# Side-chain requirements of a minibinder against a Rhizobium acyl carrier protein

A helical surface rich in leucine, isoleucine and valine poses a problem of fit. Nonpolar side chains offer little directional chemistry, so a partner must match them by shape while accommodating the charged groups nearby. The acyl carrier protein of Rhizobium, or possibly one domain of it, presents such a surface, here to a 93-residue minibinder built from two helices.

Target sequence: MFDIIIRSALDIVGRSERLIEAMRRLLLSDGLDEVEVYELDYEIERLGDVVFNVDEAVRSLARTLECWPQTALAHEIRRTLH

Starting binder sequence: EEKEEKKEIEKALGKIQEAIKEVPEEFEAVLAEIAKQIEKMEKEGKKEKKKKLKRLKKSVAKVLKKLMPALFFFYVIMVLLEAFEEPEEDEDE

A model of the two together, with the target as the first chain:
């Protein structure tokens, strides 16, 4: 089953929502506190790492699915890679 | 057992589908606000704050470019996997 992929996608969603909230608070504040900017950069980097890992897993699964005849969905997956 | 797992998967897919629509919109809104603040800092001559905002904007835009294809690919693959599983007959009595 694809429990790990689903959990990783939900983790990306959660991190994205928290990051958006933190950025909105920073932008509403009067100053750009250096510590807060550093923490945001760190969280952005962490999100990128998680996305990369999910992207690797998704690409591996897509190669497995290439055993299928050419379908509209299979073409859409390949097209989105660009 | 298996019914519980399938229900949990469907719930997770629904959350992911919603996020594909909402998260990109929220990131774009943040990017637009950062762009407004950069313009404001330019007019006020605040070069240090402008630099920090430009850096942040670049980082956010980079992550967003990777995020959207990954979420879209994930959703499409989950739909494909559902289509290849034999549908269970779930008839009302």
């Amino acid at each position: 089953m694809f429990d790990i992929i689903i959990r990783s996608a939900l983790d990306i969603v959660g991190r994205s929502e928290r990051l958006i909230e933190a950025m909105r608070r920073l932008l509403l504040s009067d100053g750009l506190d250096e510590v807060e900017v550093y923490e945001l950069d760190y969280e952005i980097e962490r999100l990128g790492d998680v996305v990369f890992n999910v992207d690797e897993a998704v690409r591996s699964l897509a190669r497995t699915l290439e055993c299928w005849p050419q379908t509209a969905l299979a073409h859409e997956i390949r097209r989105t890679l660009h | 057992e298996e019914k519980e797992e399938k229900k949990e998967i469907e719930k997770a897919l629904g959350k992911i589908q919603e996020a594909i629509k909402e998260v990109p919109e929220e990131f774009e809104a943040v990017l637009a606000e950062i762009a407004k603040q950069i313009e404001k800092m330019e007019k006020e001559g605040k070069k240090e704050k402008k630099k920090k905002l430009k850096r942040l904007k670049k980082s956010v835009a980079k992550v967003l470019k990777k995020l959207m294809p990954a979420l879209f690919f994930f959703y499409v693959i989950m739909v494909l996997l559902e289509a290849f599983e034999e549908p269970e007959e779930d008839e009302d009595e």

All structures and changes in binding described here are computational predictions, not laboratory measurements. Each design is made from, and compared with, the best so far, called the template. Target residues are identified as such, and all others belong to the binder.

## Val23→Asn/Lys49→Tyr/Leu81→Val

In the starting template, Val23 on the first helix rests against target Ser16, while Lys49 and Leu81 on the second meet target Leu32 and Phe2, respectively. The combination is predicted to be unfavorable for binding. The variant has no reliable placement on the target. A polar amide at 23 or a shorter branch at 81 could loosen the packing, but their effects cannot be separated.

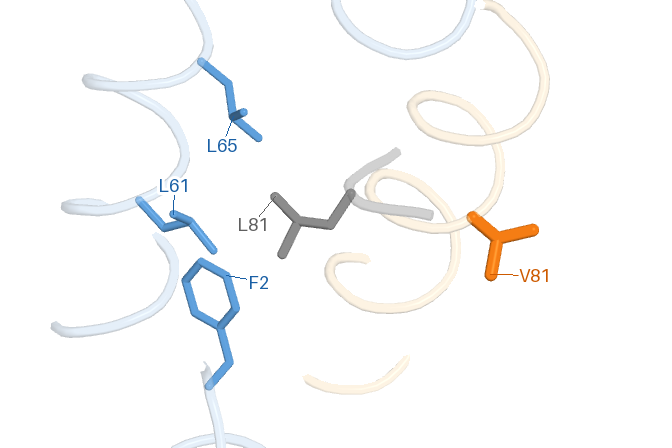
Leu81→Val overlaid on the template pose near target Phe2, Leu61 and Leu65, with the old side chain gray, the new one orange and target residues blue. Each close-up shows one of several predicted models, with close polar atoms joined by dashes; the text counts only contacts that most of the models share.

## Glu26→His/Val30→Ile/Phe72→Arg

Glu26 and Val30, a helical turn apart, contact target Ile20 and Met23, respectively; Phe72 has no stable partner. This variant is expected to bind the target less well. Its orientation is uncertain, so contacts cannot show whether the altered charges or the extra methyl group are responsible.

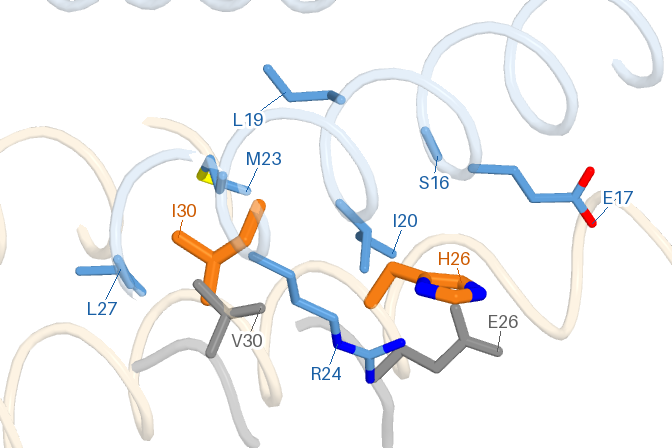
Val30→Ile and Glu26→His overlaid on the template pose near target Ile20, Met23 and Arg24.

## Leu67→Lys/Leu80→Ala/Phe84→Tyr

Leu67 grazes target Ile12, Ser16 and Val51, whereas Leu80 and the loop residue Phe84 make no consistent contact. Modelled binding is far weaker than that of the template. No dependable complex emerges. One plausible cost is the lysine's charge, which would be difficult to solvate among largely nonpolar neighbors.

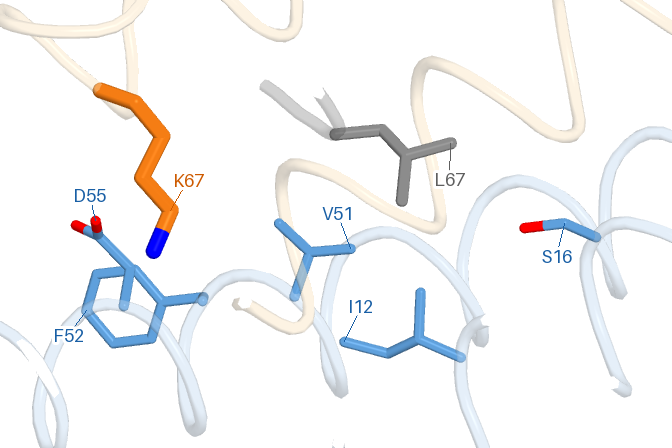
Leu67→Lys overlaid on the template pose near target Ile12, Ser16 and Val51.

## Val23→Asn/Lys49→Thr

Val23 lies against target Ser16, and Lys49 against target Leu32. The pair of substitutions is computed to disfavor binding. The arrangement of the chains is again unresolved. Both designs containing Asn23 lose ground, consistent with a preference for a nonpolar residue there, although both also alter position 49.

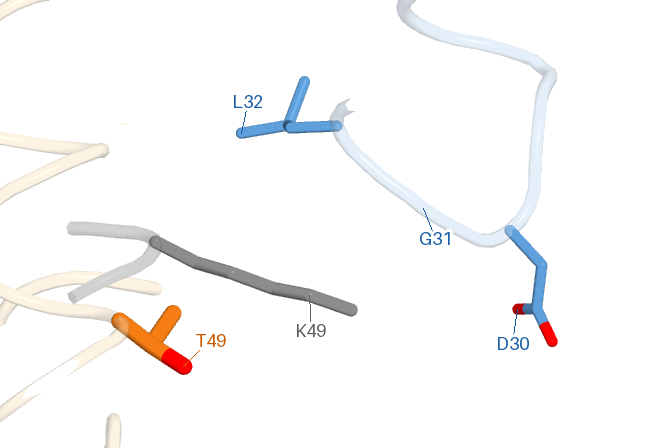
Lys49→Thr overlaid on the template pose near target Asp30, Gly31 and Leu32.

## Glu26→Leu/Lys66→Arg

Glu26 contacts target Ile20, and Lys66 only brushes target Val51. The variant is predicted to bind worse. No trustworthy pose is available to explain why. Leucine might seem a natural partner for isoleucine, but added hydrophobicity brings no net benefit in this combination.

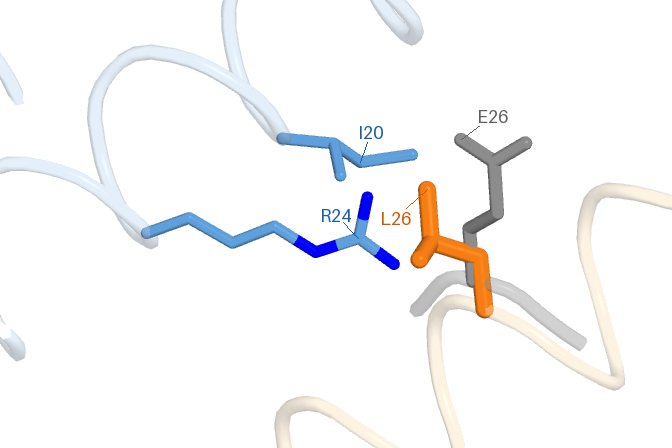
Glu26→Leu overlaid on the template pose near target Ile20 and Arg24.

## Glu33→Trp/Leu56→Ile/Glu85→Gln

Glu33 leans on target Leu27, Leu56 lightly touches target Leu26, Leu40, Asp41 and Ile44, and Glu85 has no regular contact. Expected binding falls below that of the template. The binder's position is poorly defined. The large indole may be hard to accommodate, or the β-branch of isoleucine may fit the helix less comfortably than leucine.

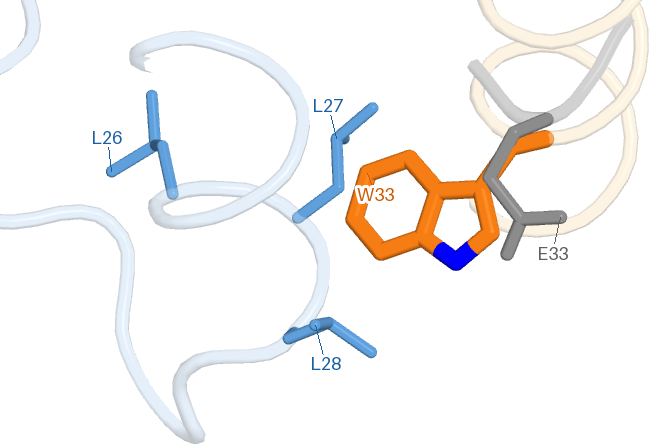
Glu33→Trp overlaid on the template pose near target Leu26, Leu27 and Leu28.

## Ile16→Val/Lys49→Val/Phe74→Ile

Ile16 and Phe74 converge from different helices on target Ala9, with Phe74 also reaching target Ile5; Lys49 meets target Leu32. These substitutions are unfavorable for predicted binding. The model cannot place the variant with confidence. Since alanine projects so little, shrinking both of its partners may leave a gap.

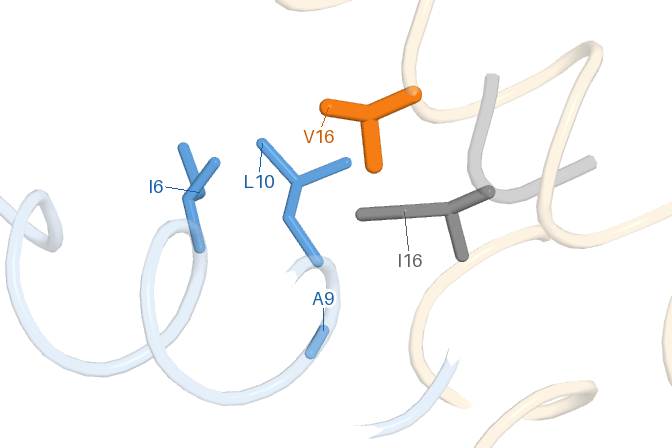
Ile16→Val overlaid on the template pose near target Ile6, Ala9 and Leu10.

## Glu5→Gln/Val60→Ala

Glu5 makes no lasting contact, while Val60 on the second helix touches target Met23. This variant is modelled as binding about equally well. The pose shifts, Gln5 remains unengaged, and Ala60 still reaches target Met23, suggesting that the flexible methionine tolerates a smaller partner. Neither substitution is retained.

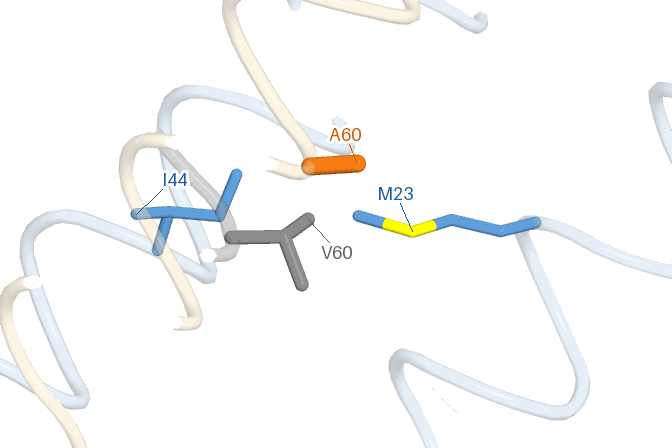
Val60→Ala with target Met23 and Ile44.

## Val30→Thr/Leu81→Ala

Val30 contacts target Met23, and Leu81 contacts target Phe2. Computed binding is weaker than the template's. No well-defined complex results. Threonine exchanges a methyl group for a hydroxyl and alanine removes most of the leucine side chain, so both plausibly reduce the nonpolar surface buried.

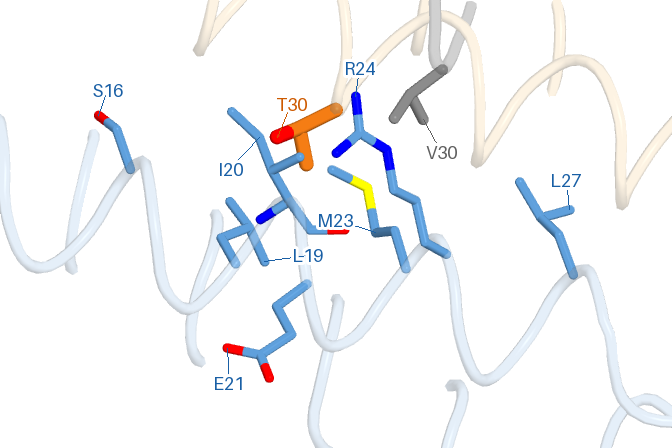
Val30→Thr overlaid on the template pose near target Ile20, Met23 and Leu27.

## Glu26→Ser/Val76→Ile/Leu80→Ala

Of these residues, only Glu26 has a steady partner, target Ile20. The set is predicted to impair binding. The docking is too uncertain to supply an explanation, though serine has less reach and a lower helix propensity than glutamate.

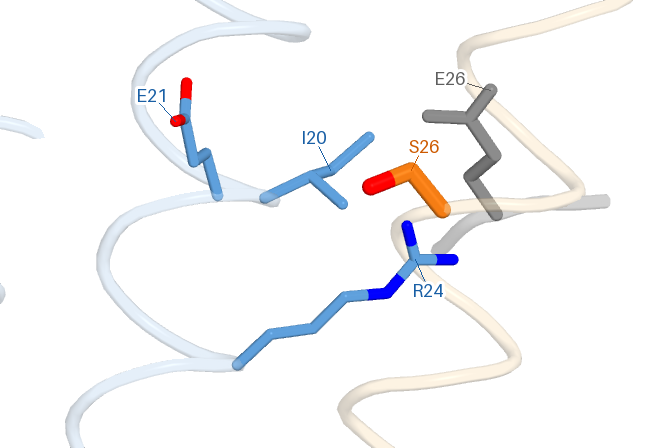
Glu26→Ser overlaid on the template pose near target Ile20, Glu21 and Arg24.

## Lys49→Thr/Phe73→Asn/Phe84→Val

Lys49 touches target Leu32, Phe73 rests on target Val58, and Phe84 lacks a stable contact. The variant is expected to bind better, and it becomes the template.

In a shifted pose, Thr49 keeps target Leu32, Asn73 meets target Leu81, and Val84 finds target Leu73. Elsewhere, Lys52 forms a salt bridge with target Glu34, Leu67 engages target Val51 and Leu71 reaches target Ala9, while Phe27 loses target Leu19. Removing two aromatic rings may let the second helix settle more closely. Thr49 also occurred in a weaker design, with Asn23, so it does not ensure a gain.

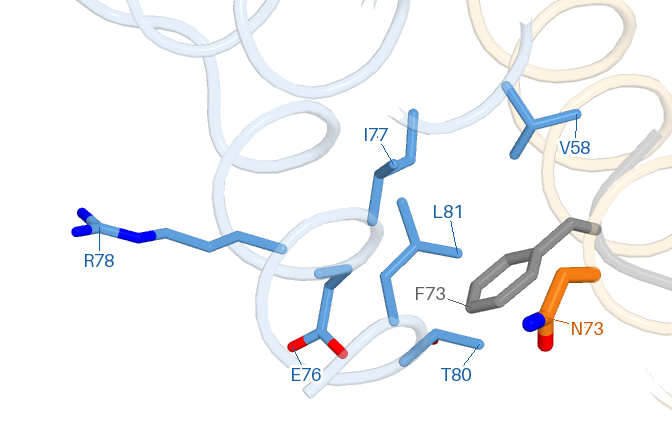
Phe73→Asn with target Val58, Ile77 and Leu81.

## Lys52→Tyr/Phe74→Asn/Val84→His

Lys52 pairs with target Glu34, Phe74 covers target Ile5, Ile6, Ala9 and Val58, and Val84 contacts target Leu73. Predicted binding is far weaker than that of the template. The variant has no credible pose. An amide is probably a poor replacement for a ring lying across aliphatic residues, although the other substitutions may contribute.

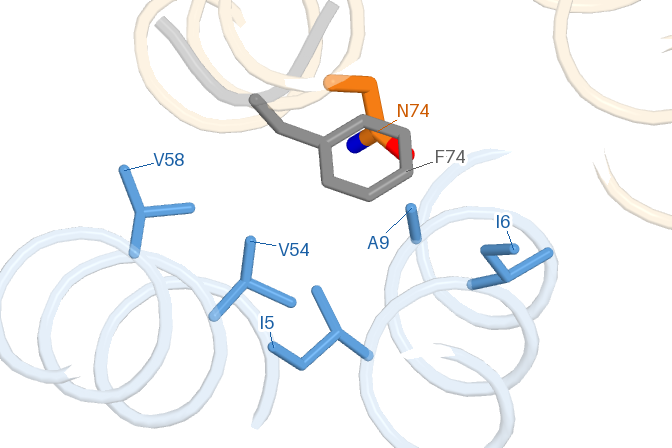
Phe74→Asn overlaid on the template pose near target Ile5, Ile6, Ala9 and Val58.

## Glu26→Asp/Phe27→Val

Glu26 touches target Ile20, and its neighbor Phe27 spans target Ser16, Ile20 and Met23. The pair is computed to be strongly unfavorable for binding.

Neither shortened side chain holds a contact. As the binder shifts, Leu56 gains target Leu26, but Ile9, Ile16 and Val23 lose target Ile6, Leu10 and Ser16, respectively. These losses suggest that bulk at 26 and 27 helps seat much of the first helix.

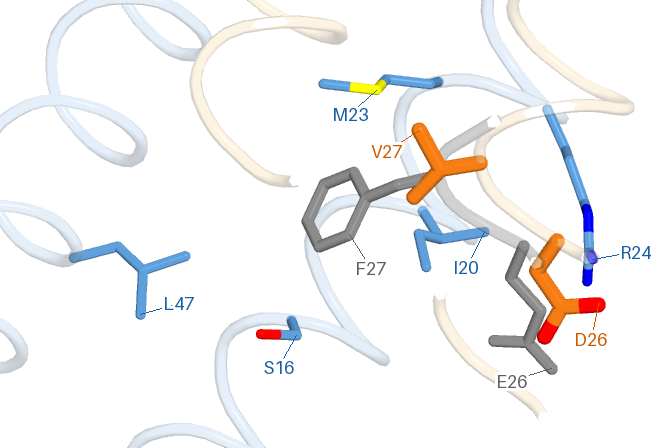
Phe27→Val and Glu26→Asp with target Ser16, Ile20 and Met23.

## Val63→Phe/Ile77→Leu

Both positions lie on the second helix, Val63 against target Ile44 and Leu47, and Ile77 against target Leu61 and Ile77. This variant is predicted to bind far better and is adopted as the template.

Phe63 keeps the valine's partners and extends to target Gly48 and Val51, while Leu77 sits among target Val58, Leu61 and Ala62. Glycine has no side chain, so the ring probably fills space that valine left empty. The pose also shifts: Ile9 moves from target Ile6 to Phe2, Leu13 engages both, and Lys15 and Glu33 lose target Leu10 and Leu27, respectively. The gain cannot be assigned to either substitution alone.

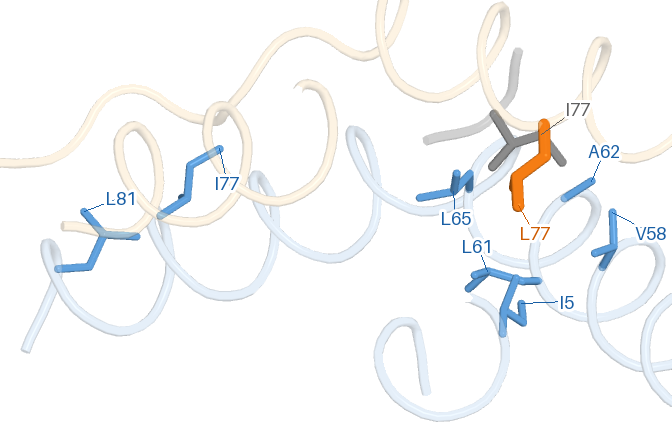
Ile77→Leu with target Val58, Leu61, Ala62 and Ile77.

## Glu26→Met/Phe27→Trp/Leu80→Gln

Glu26 contacts target Ile20, Phe27 covers target Ser16, Ile20 and Met23, and Leu80 meets target Ala62 and Glu66. Modelled binding is on par with that of the template, which is kept.

Met26 adds target Ser16 and Glu17. Trp27 hydrogen-bonds to target Ser16 and extends to target Leu19 and Ile44. Gln80, however, only skims target Ala62, and other contacts are exchanged, with Val23 moving from target Ser16 to Val13 and Val84 losing target Leu65. A larger aromatic evidently fits at 27, but gains and losses may cancel.

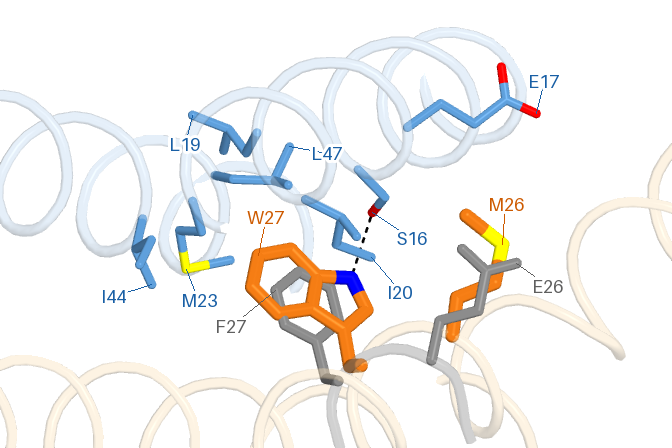
Phe27→Trp and Glu26→Met with target Ser16, Glu17, Ile20 and Met23.

## Lys52→Ala/Glu88→Lys

Lys52 lies against target Glu34, while Glu88, in the terminal loop, has no persistent contact. The combination is expected to be highly unfavorable for binding. No reliable pose is obtained, leaving open whether the truncation, the charge reversal or their pairing is the cause.

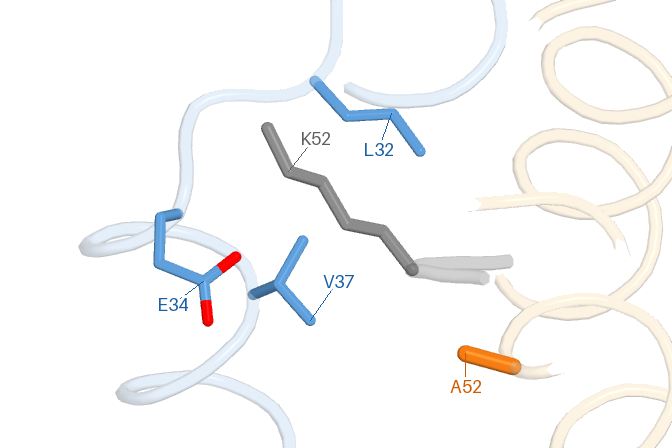
Lys52→Ala overlaid on the template pose near target Leu32, Glu34 and Val37.

## Ala19→Lys/Val30→Ile/Lys52→Ala

Ala19 touches target Val13, Val30 contacts target Met23 and Arg24, and Lys52 meets target Glu34. The variant is computed to bind better, and all three substitutions are retained.

Lys19 keeps target Val13, Ile30 keeps only target Met23, and Ala52 now rests on target Val37 and Tyr38. Gln37 gains target Leu32 and a hydrogen bond to the backbone of target Leu27, and Phe27 reaches target Ile44. Among the losses is the salt bridge from Glu33 to target Arg24. A small residue at 52 may permit a closer approach. Yet Ala52 and Ile30 each appeared in weaker designs, so their value seems to depend on the accompanying changes.

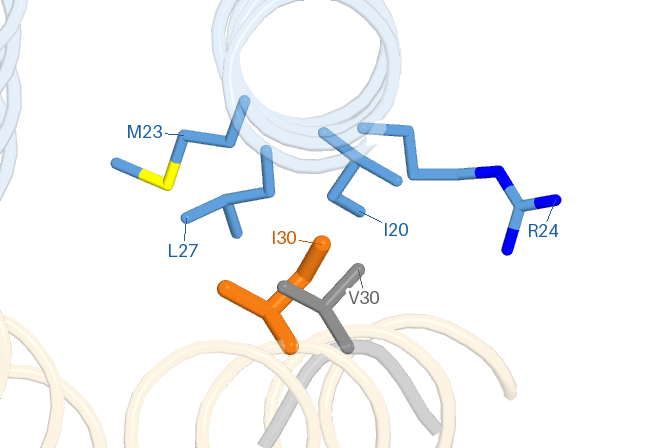
Val30→Ile with target Ile20, Met23, Arg24 and Leu27.

## The resulting design

The last variant is the best overall, with a confidently modelled interface and far better predicted binding than the starting design. It carries Lys49→Thr/Phe73→Asn/Phe84→Val, Val63→Phe/Ile77→Leu and Ala19→Lys/Val30→Ile/Lys52→Ala.

Final binder sequence: EEKEEKKEIEKALGKIQEKIKEVPEEFEAILAEIAKQIEKMEKEGKKETKKALKRLKKSVAKFLKKLMPALFNFYVLMVLLEAVEEPEEDEDE

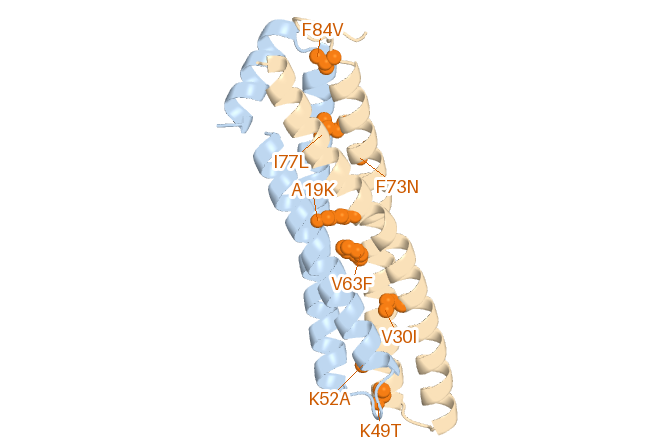
The whole final complex, with the target pale blue, the binder pale orange and side chains that differ from the start as orange spheres.

## What the target asks of a binder

The predictions favor continuous nonpolar coverage from both helices. On the first, Ile9, Leu13 and Ile16 cover the region of target Phe2, Ile6 and Ala9. Position 27 suits a large aromatic against target Ser16, Ile20 and Ile44, and position 30 an aliphatic residue against target Met23. On the second, the largest predicted gain pairs phenylalanine at 63, over target Ile44, Leu47, Gly48 and Val51, with leucine at 77, against target Val58, Leu61 and Ala62.

Polar partners complete the modelled interface. Thr49 hydrogen-bonds to target Glu34, Asn73 to target Asp55, and Ser59 to target Asp41 and Glu45. Arg55 and Lys62 form salt bridges with target Asp41 and Glu45, respectively, as Glu2 does with target Arg78. Smaller residues can serve at 52, 73 and 84.

The predictions argue against shortening 26 and 27 together, shrinking Phe74 or Leu81, and introducing polar groups at 23, 30, 67 or 74. Because every design combines substitutions, these preferences are inferences, and each may depend on the surrounding sequence.